# Fitting a minibinder to a response regulator-like protein

## The starting design and how it sits

The starting design is a 92-residue, four-helix minibinder set against a putative two-component response regulator-like protein from Actinomycetes, possibly a single domain of it. All structures and binding effects here are model predictions, not experimental findings.

Target sequence: MDVAVLESLEVLRCGLETMLRRLEWISTLECHRNVEELFGALRARGGGWAADVVIVSCCAPDEIADDLRLTFPTSRILELVTRADPEHLAMAARTHADGYLMVHDITEATLDSTLRALIRGEMPMPAPVANYLLDRARSGDVPRSRHQPYFSPRERDVIALLLEGLSNRQIADKVGISLHSAKRHVSSVLNKVNSPSRAHFVAQMLRDDTVPAQRR

Starting binder: PSFVEAVLAYAEAVFDDMNADESGEEVEEARRLFLLFAREALERNRPAYEELVRRAPDPELMRLRIANSLYIQFLRLFPDNDADEVHAYVAN

This is the structural model for those sequences.
């Protein structure tokens, strides 16, 4: 079993690494602060590697999870939840992870059992997260429509420039990013709307008149 | 066509769309390097990719999503389109 950990807090990242290395059934373990460091390590090892499970901290976990789904569609996502307050639980709900574990519950034994549950196709869920989701369902909260994907502020900027007919080079210059980063964001947008091409995306957006306007 | 060849057809189309406004030897080399990477990545994790497609309500859409993910991986792993790095990956 191959595992990656993305955790910016060094103490937690080191603690997770120590406990996970004791689990004999873990073949490969990559522990890094963020996605960019993970890819840096993968480059140094001579290229691509897909984890069976990626463990993500609560620091912007919905954005990280979205990136991981686009990049590694074969990986399961385990979110670590630092606090049981409404703000952190709302963030956990937005992540749509394959499983959850409270940071204060982390031990070698709970990591082992949680990872085994994920591989069996189960969804590990601590009581605070489960209770939040149940309360949300009882109150009649409507989940975000699956026909309208969430776009980050950066992605909305890229969409606007795509609709203006700008090339990837022009998008890079306007946004102030590299050409490679512009291509990555454009690919991300097209993938989120299941569009096979830029031309198809533009035609679809103009026909449907459903250009995302959810900037906040 | 084989599973790998079917996904590579989508990968080629994804690359060509993303690079449609570029031309020359540099972009043709990047295209070859990307398809070389994509083939190896698919072969190394073939059972997992095949399962994704098998379970999908729309297998062709899932092949497109896999092709897009391979392009994003390529951009992140080889930001300079370095042929030696791609060949080292394939040889490893």
């Amino acid at each position: 079993m191959d595992v990656a950990v993305l955790e910016s807090l060094e103490v937690l990242r080191c603690g997770l690494e120590t406990m996970l290395r004791r689990l004999e059934w873990i073949s490969t373990l990559e522990c890094h602060r963020n996605v960019e460091e993970l890819f840096g390590a993968l480059r140094a090892r001579g290229g691509g590697w897909a984890a069976d499970v990626v463990i993500v901290s609560c620091c912007a976990p919905d954005e990280i999870a979205d990136d991981l789904r686009l990049t590694f569609p074969t990986s399961r996502i385990l979110e670590l939840v630092t606090r049981a307050d409404p703000e952190h639980l709302a963030m956990a709900a937005r992540t749509h992870a394959d499983g959850y574990l409270m940071v204060h519950d982390i031990t070698e034994a709970t990591l082992d059992s949680t990872l085994r549950a994920l591989i069996r196709g189960e969804m590990p869920m601590p009581a605070p997260v489960a209770n939040y989701l149940l309360d949300r369902a009882r109150s009649g909260d409507v989940p975000r429509s699956r026909h309208q994907p969430y776009f980050s502020p950066r992605e909305r900027d890229v969409i606007a420039l795509l609709l203006e007919g700008l090339s990837n080079r022009q998008i890079a210059d306007k946004v102030g990013i590299s050409l490679h980063s512009a291509k990555r964001h454009v690919s991300s947008v097209l993938n989120k709307v299941n569009s096979p091409s830029r031309a198809h995306f533009v035609a679809q957006m103009l026909r449907d008149d459903t250009v995302p306007a959810q900037r906040r | 066509p084989s599973f790998v060849e079917a996904v590579l057809a989508y990968a080629e189309a994804v690359f060509d769309d993303m690079n449609a406004d570029e031309s020359g030897e540099e972009v043709e080399e990047a295209r070859r390097l990307f398809l070389l990477f994509a083939r190896e990545a698919l072969e190394r994790n073939r059972p997992a990719y095949e399962e994704l497609v098998r379970r999908a309500p729309d297998p062709e859409l899932m092949r497109l999503r896999i092709a897009n993910s391979l392009y994003i991986q390529f951009l992140r792993l080889f930001p300079d389109n370095d042929a030696d790095e791609v060949h080292a990956y394939v040889a490893n």

Binder helix 3 runs through the middle of the interface, from target Asn194 and Pro196, past Ser187 and Arg184, to Phe39. Helix 1 meets target Asn168, Lys183 and Arg198, helix 2 rests on the target loop holding Pro73 and Thr74, and helix 4 touches target Gly47 and Gly48.

Every mutation is in the binder. Each mutant is built on and compared with the reference, the best design so far.

## Helix 3 and its neighbors

Problem: What does L64Y, in helix 3, do to predicted binding?

Solution: It is essentially unchanged, so the starting design remains the reference. Leu64 rests against target Pro196. Tyrosine keeps that contact and hydrogen bonds to the backbone of target Ser195, suggesting room for a ring but little reward for it.

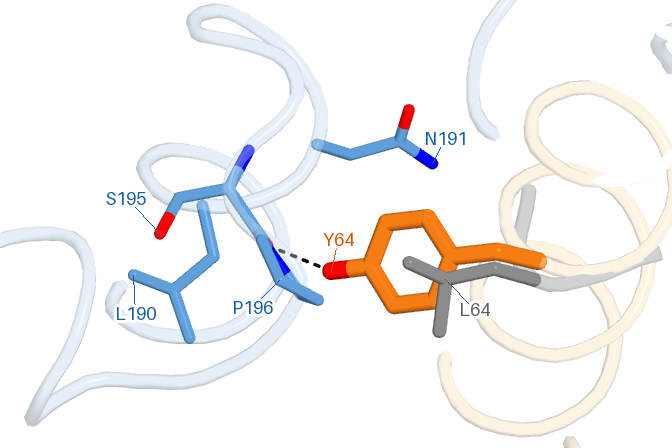
L64Y near target Ser195 and Pro196, with the old side chain in gray, the new one in orange and target residues in blue. In every panel, a dashed line is a polar contact in that particular model; only those that persist from model to model count as bonds in the text.

Problem: How does L75E, farther along helix 3, fare?

Solution: It outperforms the reference in silico and replaces it. Leu75 lies against target His180, Lys183 and Arg184, a polar, positively charged setting for a hydrocarbon side chain. Glu75 stays against His180 and Lys183 and adds hydrogen bonding to His180. An acid plausibly suits this patch better, although no salt bridge appears.

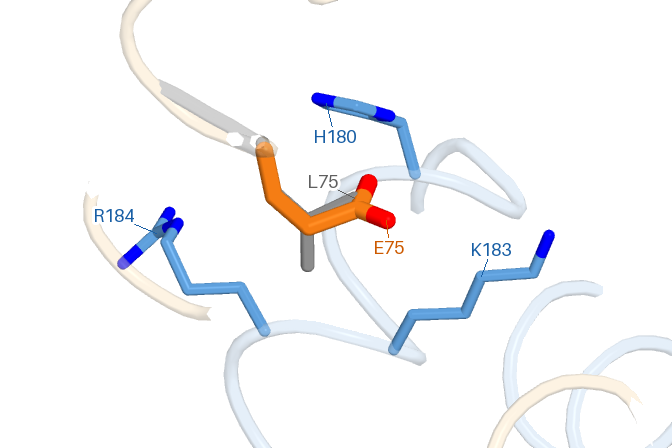
L75E beside target His180, Lys183 and Arg184.

Problem: What follows from N19T/Q73L/R76Q, in helices 1 and 3?

Solution: This mutant is predicted to bind far worse and is dropped. Thr19 loses the hydrogen bond Asn19 makes to target Lys183, and Leu73 trades target Thr71 for Phe39. Gln76 still meets target Phe39 and Arg184 but lacks the arginine's salt bridge to Asp67 and backbone hydrogen bond to Arg43. The lost polar links may explain the decline, but no single mutation can be blamed.

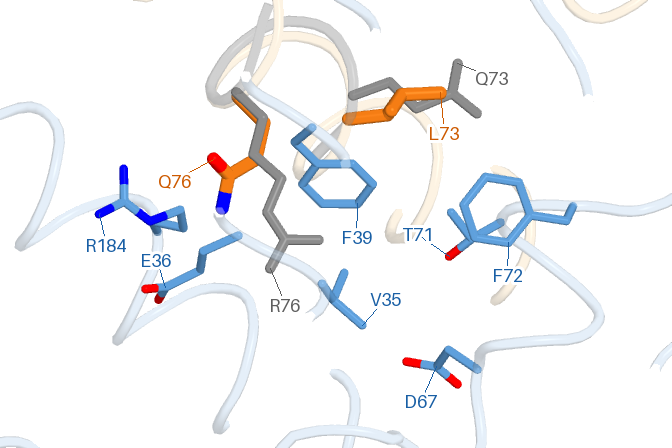
R76Q and Q73L with target Phe39, Asp67, Thr71 and Arg184.

Problem: Does N68R, midway along helix 3, change the prediction?

Solution: It is predicted to be neutral and is not kept. Asn68 touches target Asn191, while the longer arginine also reaches Ser187 and Leu190 and hydrogen bonds to the Ser195 backbone. A wider reach does not necessarily improve a design.

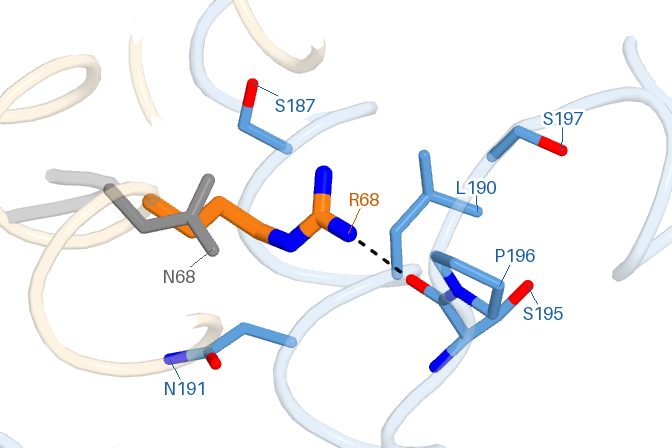
N68R among target Ser187, Leu190, Asn191 and Ser195.

Problem: What is expected of L52Q, in helix 2?

Solution: It is expected to hurt badly, and the reference stands. Leu52 only grazes target Pro73, yet with glutamine the binder cannot be placed reliably on the target. So light a contact does not explain the result. Leucine may instead support the binder's own helix packing.

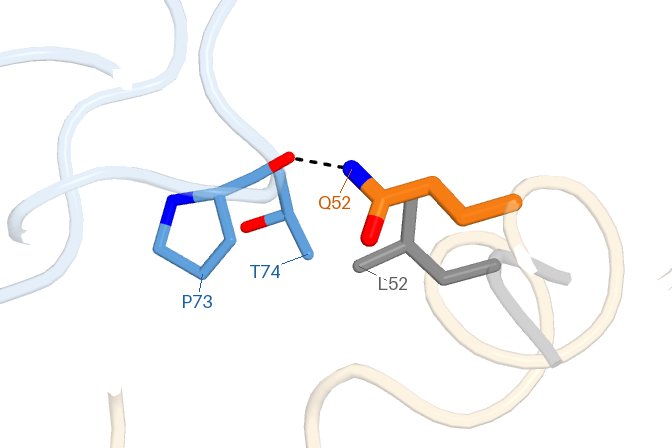
L52Q near target Pro73 and Thr74.

Problem: How does M18I/L61R/R76Y, in helices 1 and 3, compare?

Solution: Predicted binding is improved, and all three mutations join Glu75 in the new reference. Ile18 keeps the methionine's contacts with target Asn168, Val186 and Ser187 and adds Lys183. Arg61 hydrogen bonds to target Asn194, which leucine only touches.

Tyr76 gives up the salt bridge to target Asp67 but removes a positive charge from beside target Arg184. It spreads over target Val35, Glu36, Phe39 and Arg184 and hydrogen bonds to Glu63. A ring with a polar tip seems suited to this mixed surface, though the credit belongs to the three mutations together.

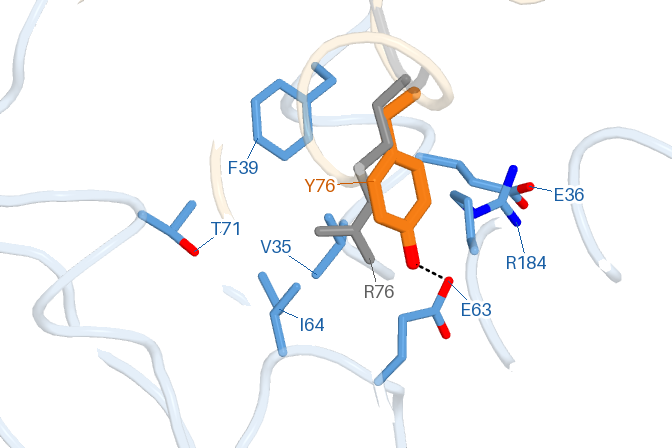
R76Y with target Val35, Glu36, Phe39, Glu63 and Arg184.

## The helix 1 edge and the core of the interface

Problem: What does S23D, in the loop after helix 1, do?

Solution: Predicted binding stays about the same, as does the reference. Neither serine nor aspartate has a lasting contact with the target, so the added charge has no evident partner.

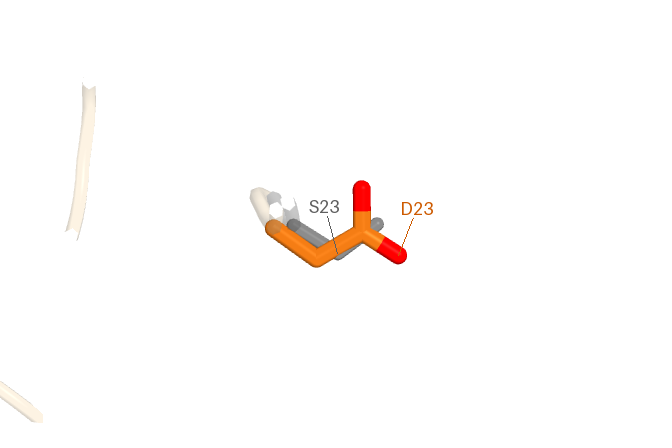
S23D, with no target residue close enough to be drawn.

Problem: How does R44Q/L64F/E75D, in helices 2 and 3, perform?

Solution: It underperforms in silico and is set aside. Gln44 loses the arginine's faint touch on target Gly48, and Phe64 meets target Pro196 as leucine does. Asp75 bonds to target His180 and forms a salt bridge with Arg184, but leaves Lys183. Binder Tyr71, Ile72 and Leu77 also lose contacts. The shorter acid may shift helix 3, but its effect is not isolated.

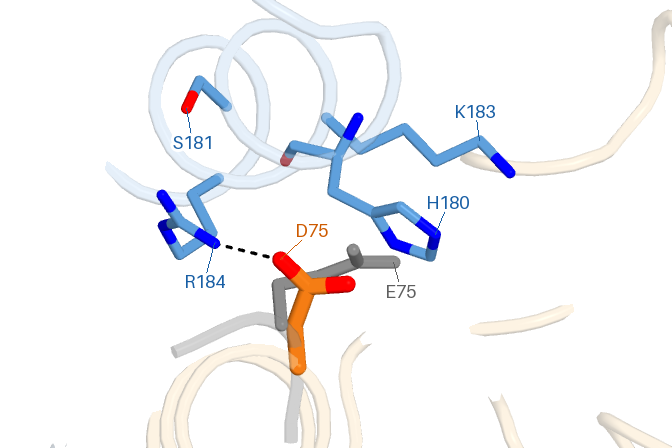
E75D beside target His180, Lys183 and Arg184.

Problem: What is the predicted effect of D17R/I72P/Y76F, in helices 1 and 3?

Solution: The combination is predicted to be deleterious and is not adopted. Arg17 moves from the aspartate's partners, target Ser197 and Arg198, to Leu190, Ser195 and Pro196. Pro72 touches target Arg184 in place of Ser187 and Ser188, and proline tends to distort helices. Phe76 keeps most of the ring's contacts but, lacking a hydroxyl, loses target Glu63. Any of these could contribute.

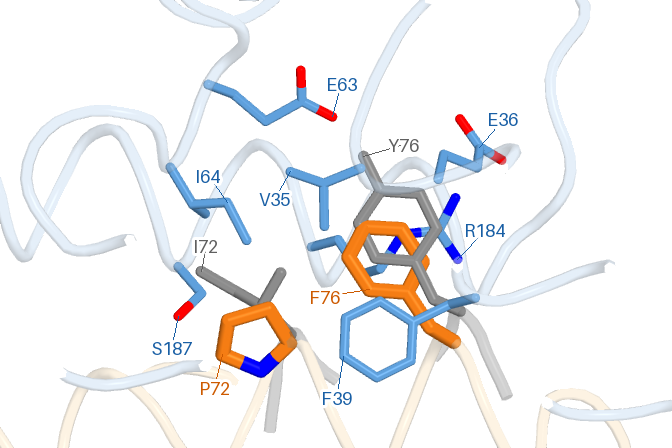
Y76F and I72P with target Phe39, Glu63, Arg184 and Ser187.

Problem: How does D17H/A48L/L77E, spanning three helices, fare?

Solution: Predicted binding is sharply reduced, and the reference is kept. No dependable arrangement of the complex emerges, so only the old contacts offer clues. Asp17 bonds to the backbone of target Arg198, Ala48 sits against target Pro73, and Leu77 nestles among target Phe39, Leu42 and Arg43. Crowding at 48 or a charge in a largely nonpolar site at 77 are possible causes.

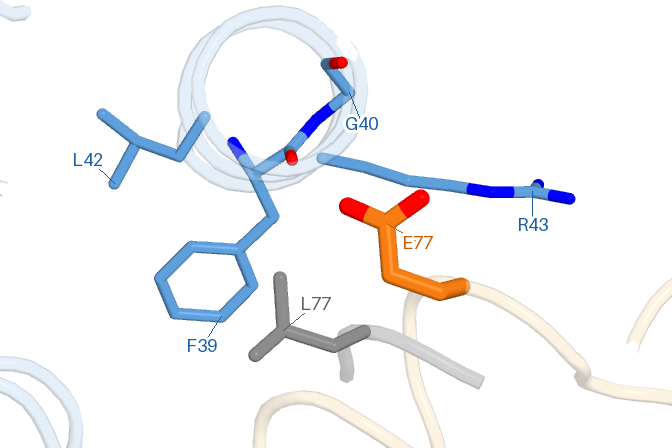
L77E near target Phe39, Leu42 and Arg43.

Problem: What happens with I18Y/Y76G/L77Y, in helices 1 and 3?

Solution: The mutant is predicted to bind worse and goes no further. Tyr18 exchanges target Lys183 for Leu190, and Tyr77 keeps target Phe39 and Leu42 but loses Arg43. Gly76, with no side chain, only brushes the surface that tyrosine covers. The new rings apparently fail to compensate, though they may carry costs of their own.

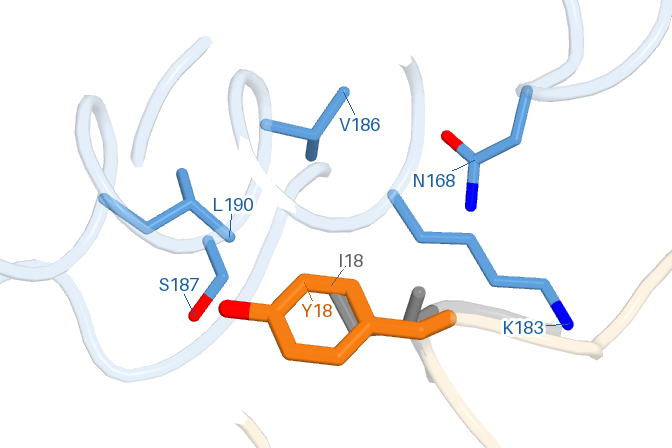
I18Y among target Asn168, Lys183, Val186, Ser187 and Leu190.

## Helix 2 and the surrounding contacts

Problem: How does Y49K, in helix 2, compare with the reference?

Solution: It underperforms by a wide margin in silico and is discarded. Tyr49 lies against target Pro73 and hydrogen bonds to the backbone of target Leu70. Lysine keeps only the Pro73 contact, and binder Glu85 loses its salt bridge to target Arg43. The rigid ring and its hydroxyl probably help seat helix 2.

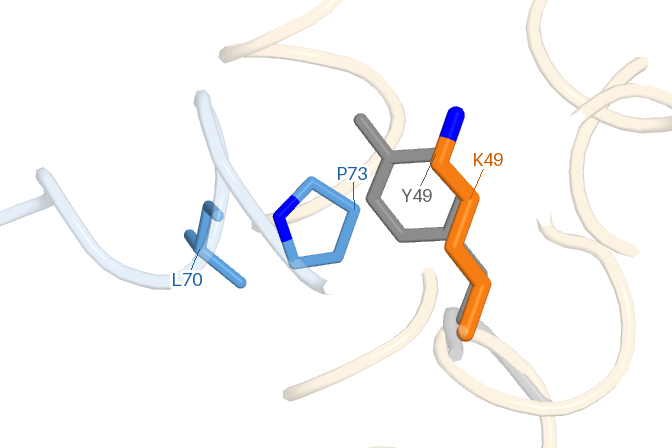
Y49K beside target Leu70 and Pro73.

Problem: What is expected of D17H/A48Q/Y76I, in helices 1 to 3?

Solution: The set is expected to hurt greatly, so the reference stays. His17 bonds to the backbone of target Pro196 instead of Arg198. Ile76 retains target Phe39 and Arg184 but loses Val35, Glu36 and Glu63. Gln48 shifts from target Pro73 to Thr74, while binder Asn45 and Tyr49 also leave Pro73. Helix 2 appears to slip, although the individual effects cannot be separated.

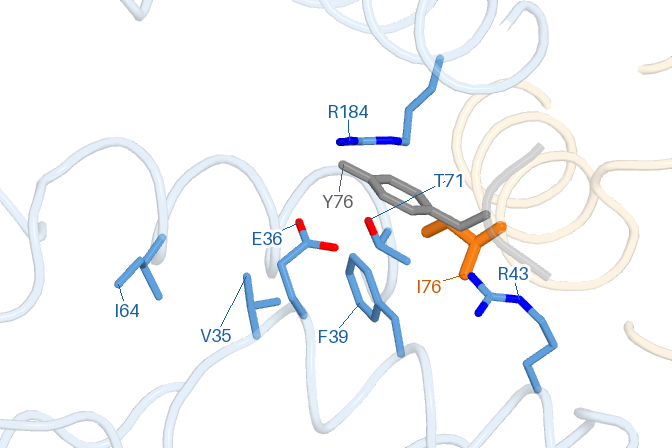
Y76I with target Val35, Glu36, Phe39 and Arg184.

Problem: What does L36E, in helix 2, do to predicted binding?

Solution: It is reduced, and Leu36 is retained. Neither residue has a persistent target contact, so direct interactions offer no explanation. Binder Glu85 does lose its salt bridge to target Arg43, which may reflect a change within the binder's fold.

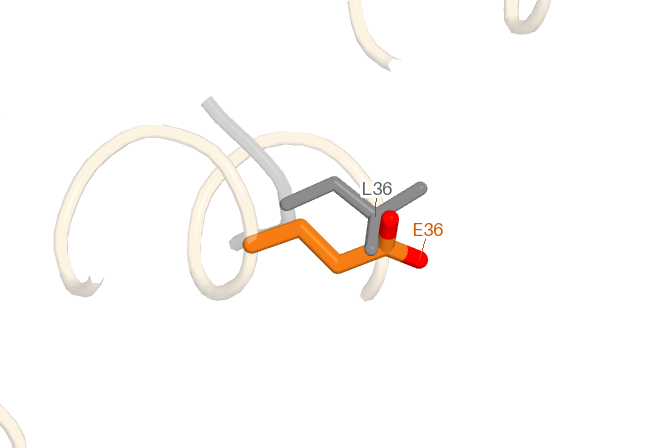
L36E, with no target residue near enough to show.

Problem: How does Q73K, in helix 3, fare?

Solution: It is predicted to be deleterious and is not carried forward. Gln73 touches target Phe39 and Thr71. Lysine keeps Phe39 and hydrogen bonds to the Thr71 backbone, but binder Tyr49 loses its bond to target Leu70. One hydrogen bond may come at the expense of a more useful one.

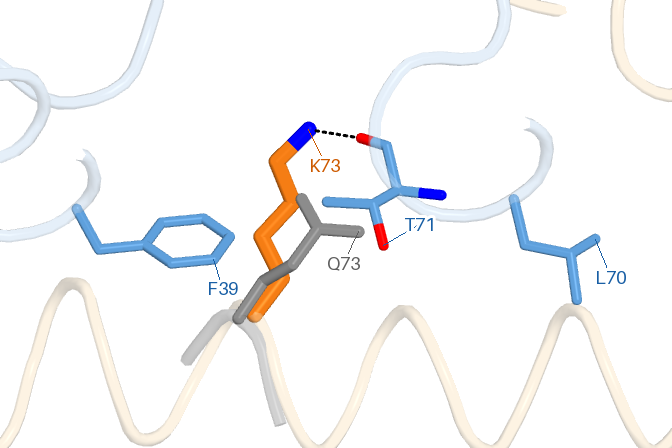
Q73K among target Phe39, Leu70 and Thr71.

Problem: What follows from L52R, in helix 2?

Solution: The mutant is predicted to bind much worse, leaving the reference in place. Leu52 now rests against target Arg69. Arginine also reaches target Leu70 but puts a positive charge beside Arg69. Repulsion may contribute, yet uncharged glutamine also fares badly here, so losing the nonpolar leucine is the likelier common cause.

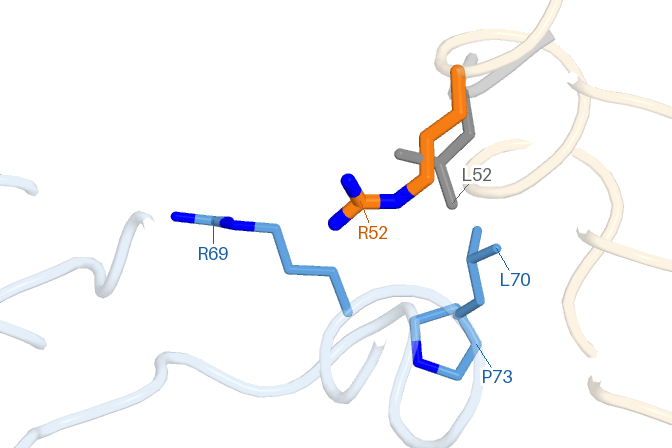
L52R near target Arg69, Leu70 and Pro73.

Problem: How does E22D/R65F/Y89R, in the first loop and helices 3 and 4, perform?

Solution: It underperforms in silico, and the reference is unchanged. Asp22 forms a salt bridge with target Arg169 instead of Lys183. Phe65 touches target Arg69, Leu70 and Asn191 but forfeits the arginine's salt bridge to Asp67. Arg89 hydrogen bonds to the backbone of target Leu42 and Gly47, where tyrosine only touches Gly47. Binder Asn45 and Ala48 also leave target Pro73. These losses seem to outweigh the gains, with no single mutation implicated.

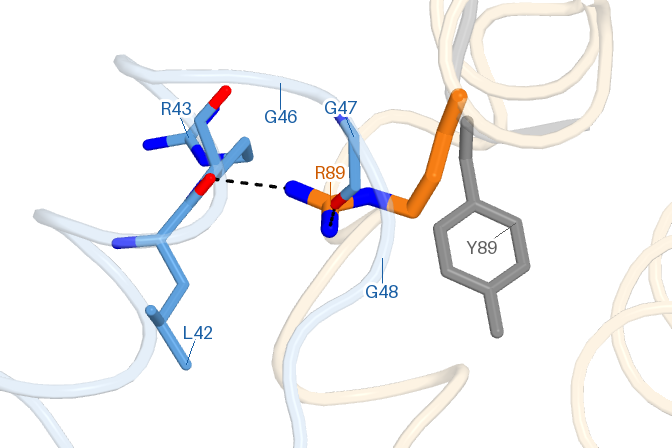
Y89R beside target Leu42, Gly46 and Gly47.

## The whole complex

The best design carries M18I/L61R/L75E/R76Y. It is predicted to bind far better than the starting design, and its interface is modelled with confidence.

Final binder: PSFVEAVLAYAEAVFDDINADESGEEVEEARRLFLLFAREALERNRPAYEELVRRAPDPERMRLRIANSLYIQFEYLFPDNDADEVHAYVAN

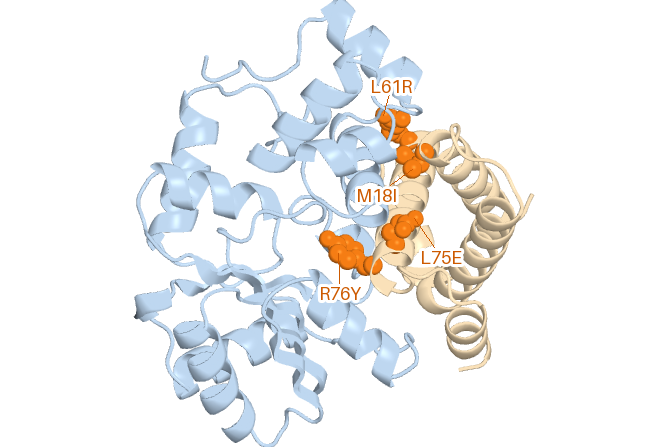
The final complex, with the target in pale blue, the binder in pale orange and side chains that differ from the start as orange spheres.

## What this target wants

The predictions favor an interface carried by binder helix 3. The clearest single gain is glutamate at 75, facing target His180, Lys183 and Arg184. Tyrosine at 76 covers the target's Phe39 patch and bonds to Glu63, arginine at 61 bonds to target Asn194, and isoleucine at 18 fits against target Val186, though these three are supported only as a set.

On helix 2, the predictions favor tyrosine at 49 against target Pro73 and nonpolar leucine at 52. Small Ala48 and hydrophobic Ile72 and Leu77 also look worth keeping, on the weaker evidence of combined mutations. Binder positions 23, 64 and 68 tolerate the single changes tried, without benefit.

The predictions disfavor glutamine or arginine at 52, lysine at 49 or 73, and glutamate at 36, even though that position lies outside the interface. Every mutant that replaces Tyr76 also underperforms, always alongside other changes. Extra hydrogen bonds or salt bridges are not expected to be enough when they cost the binder its existing fit.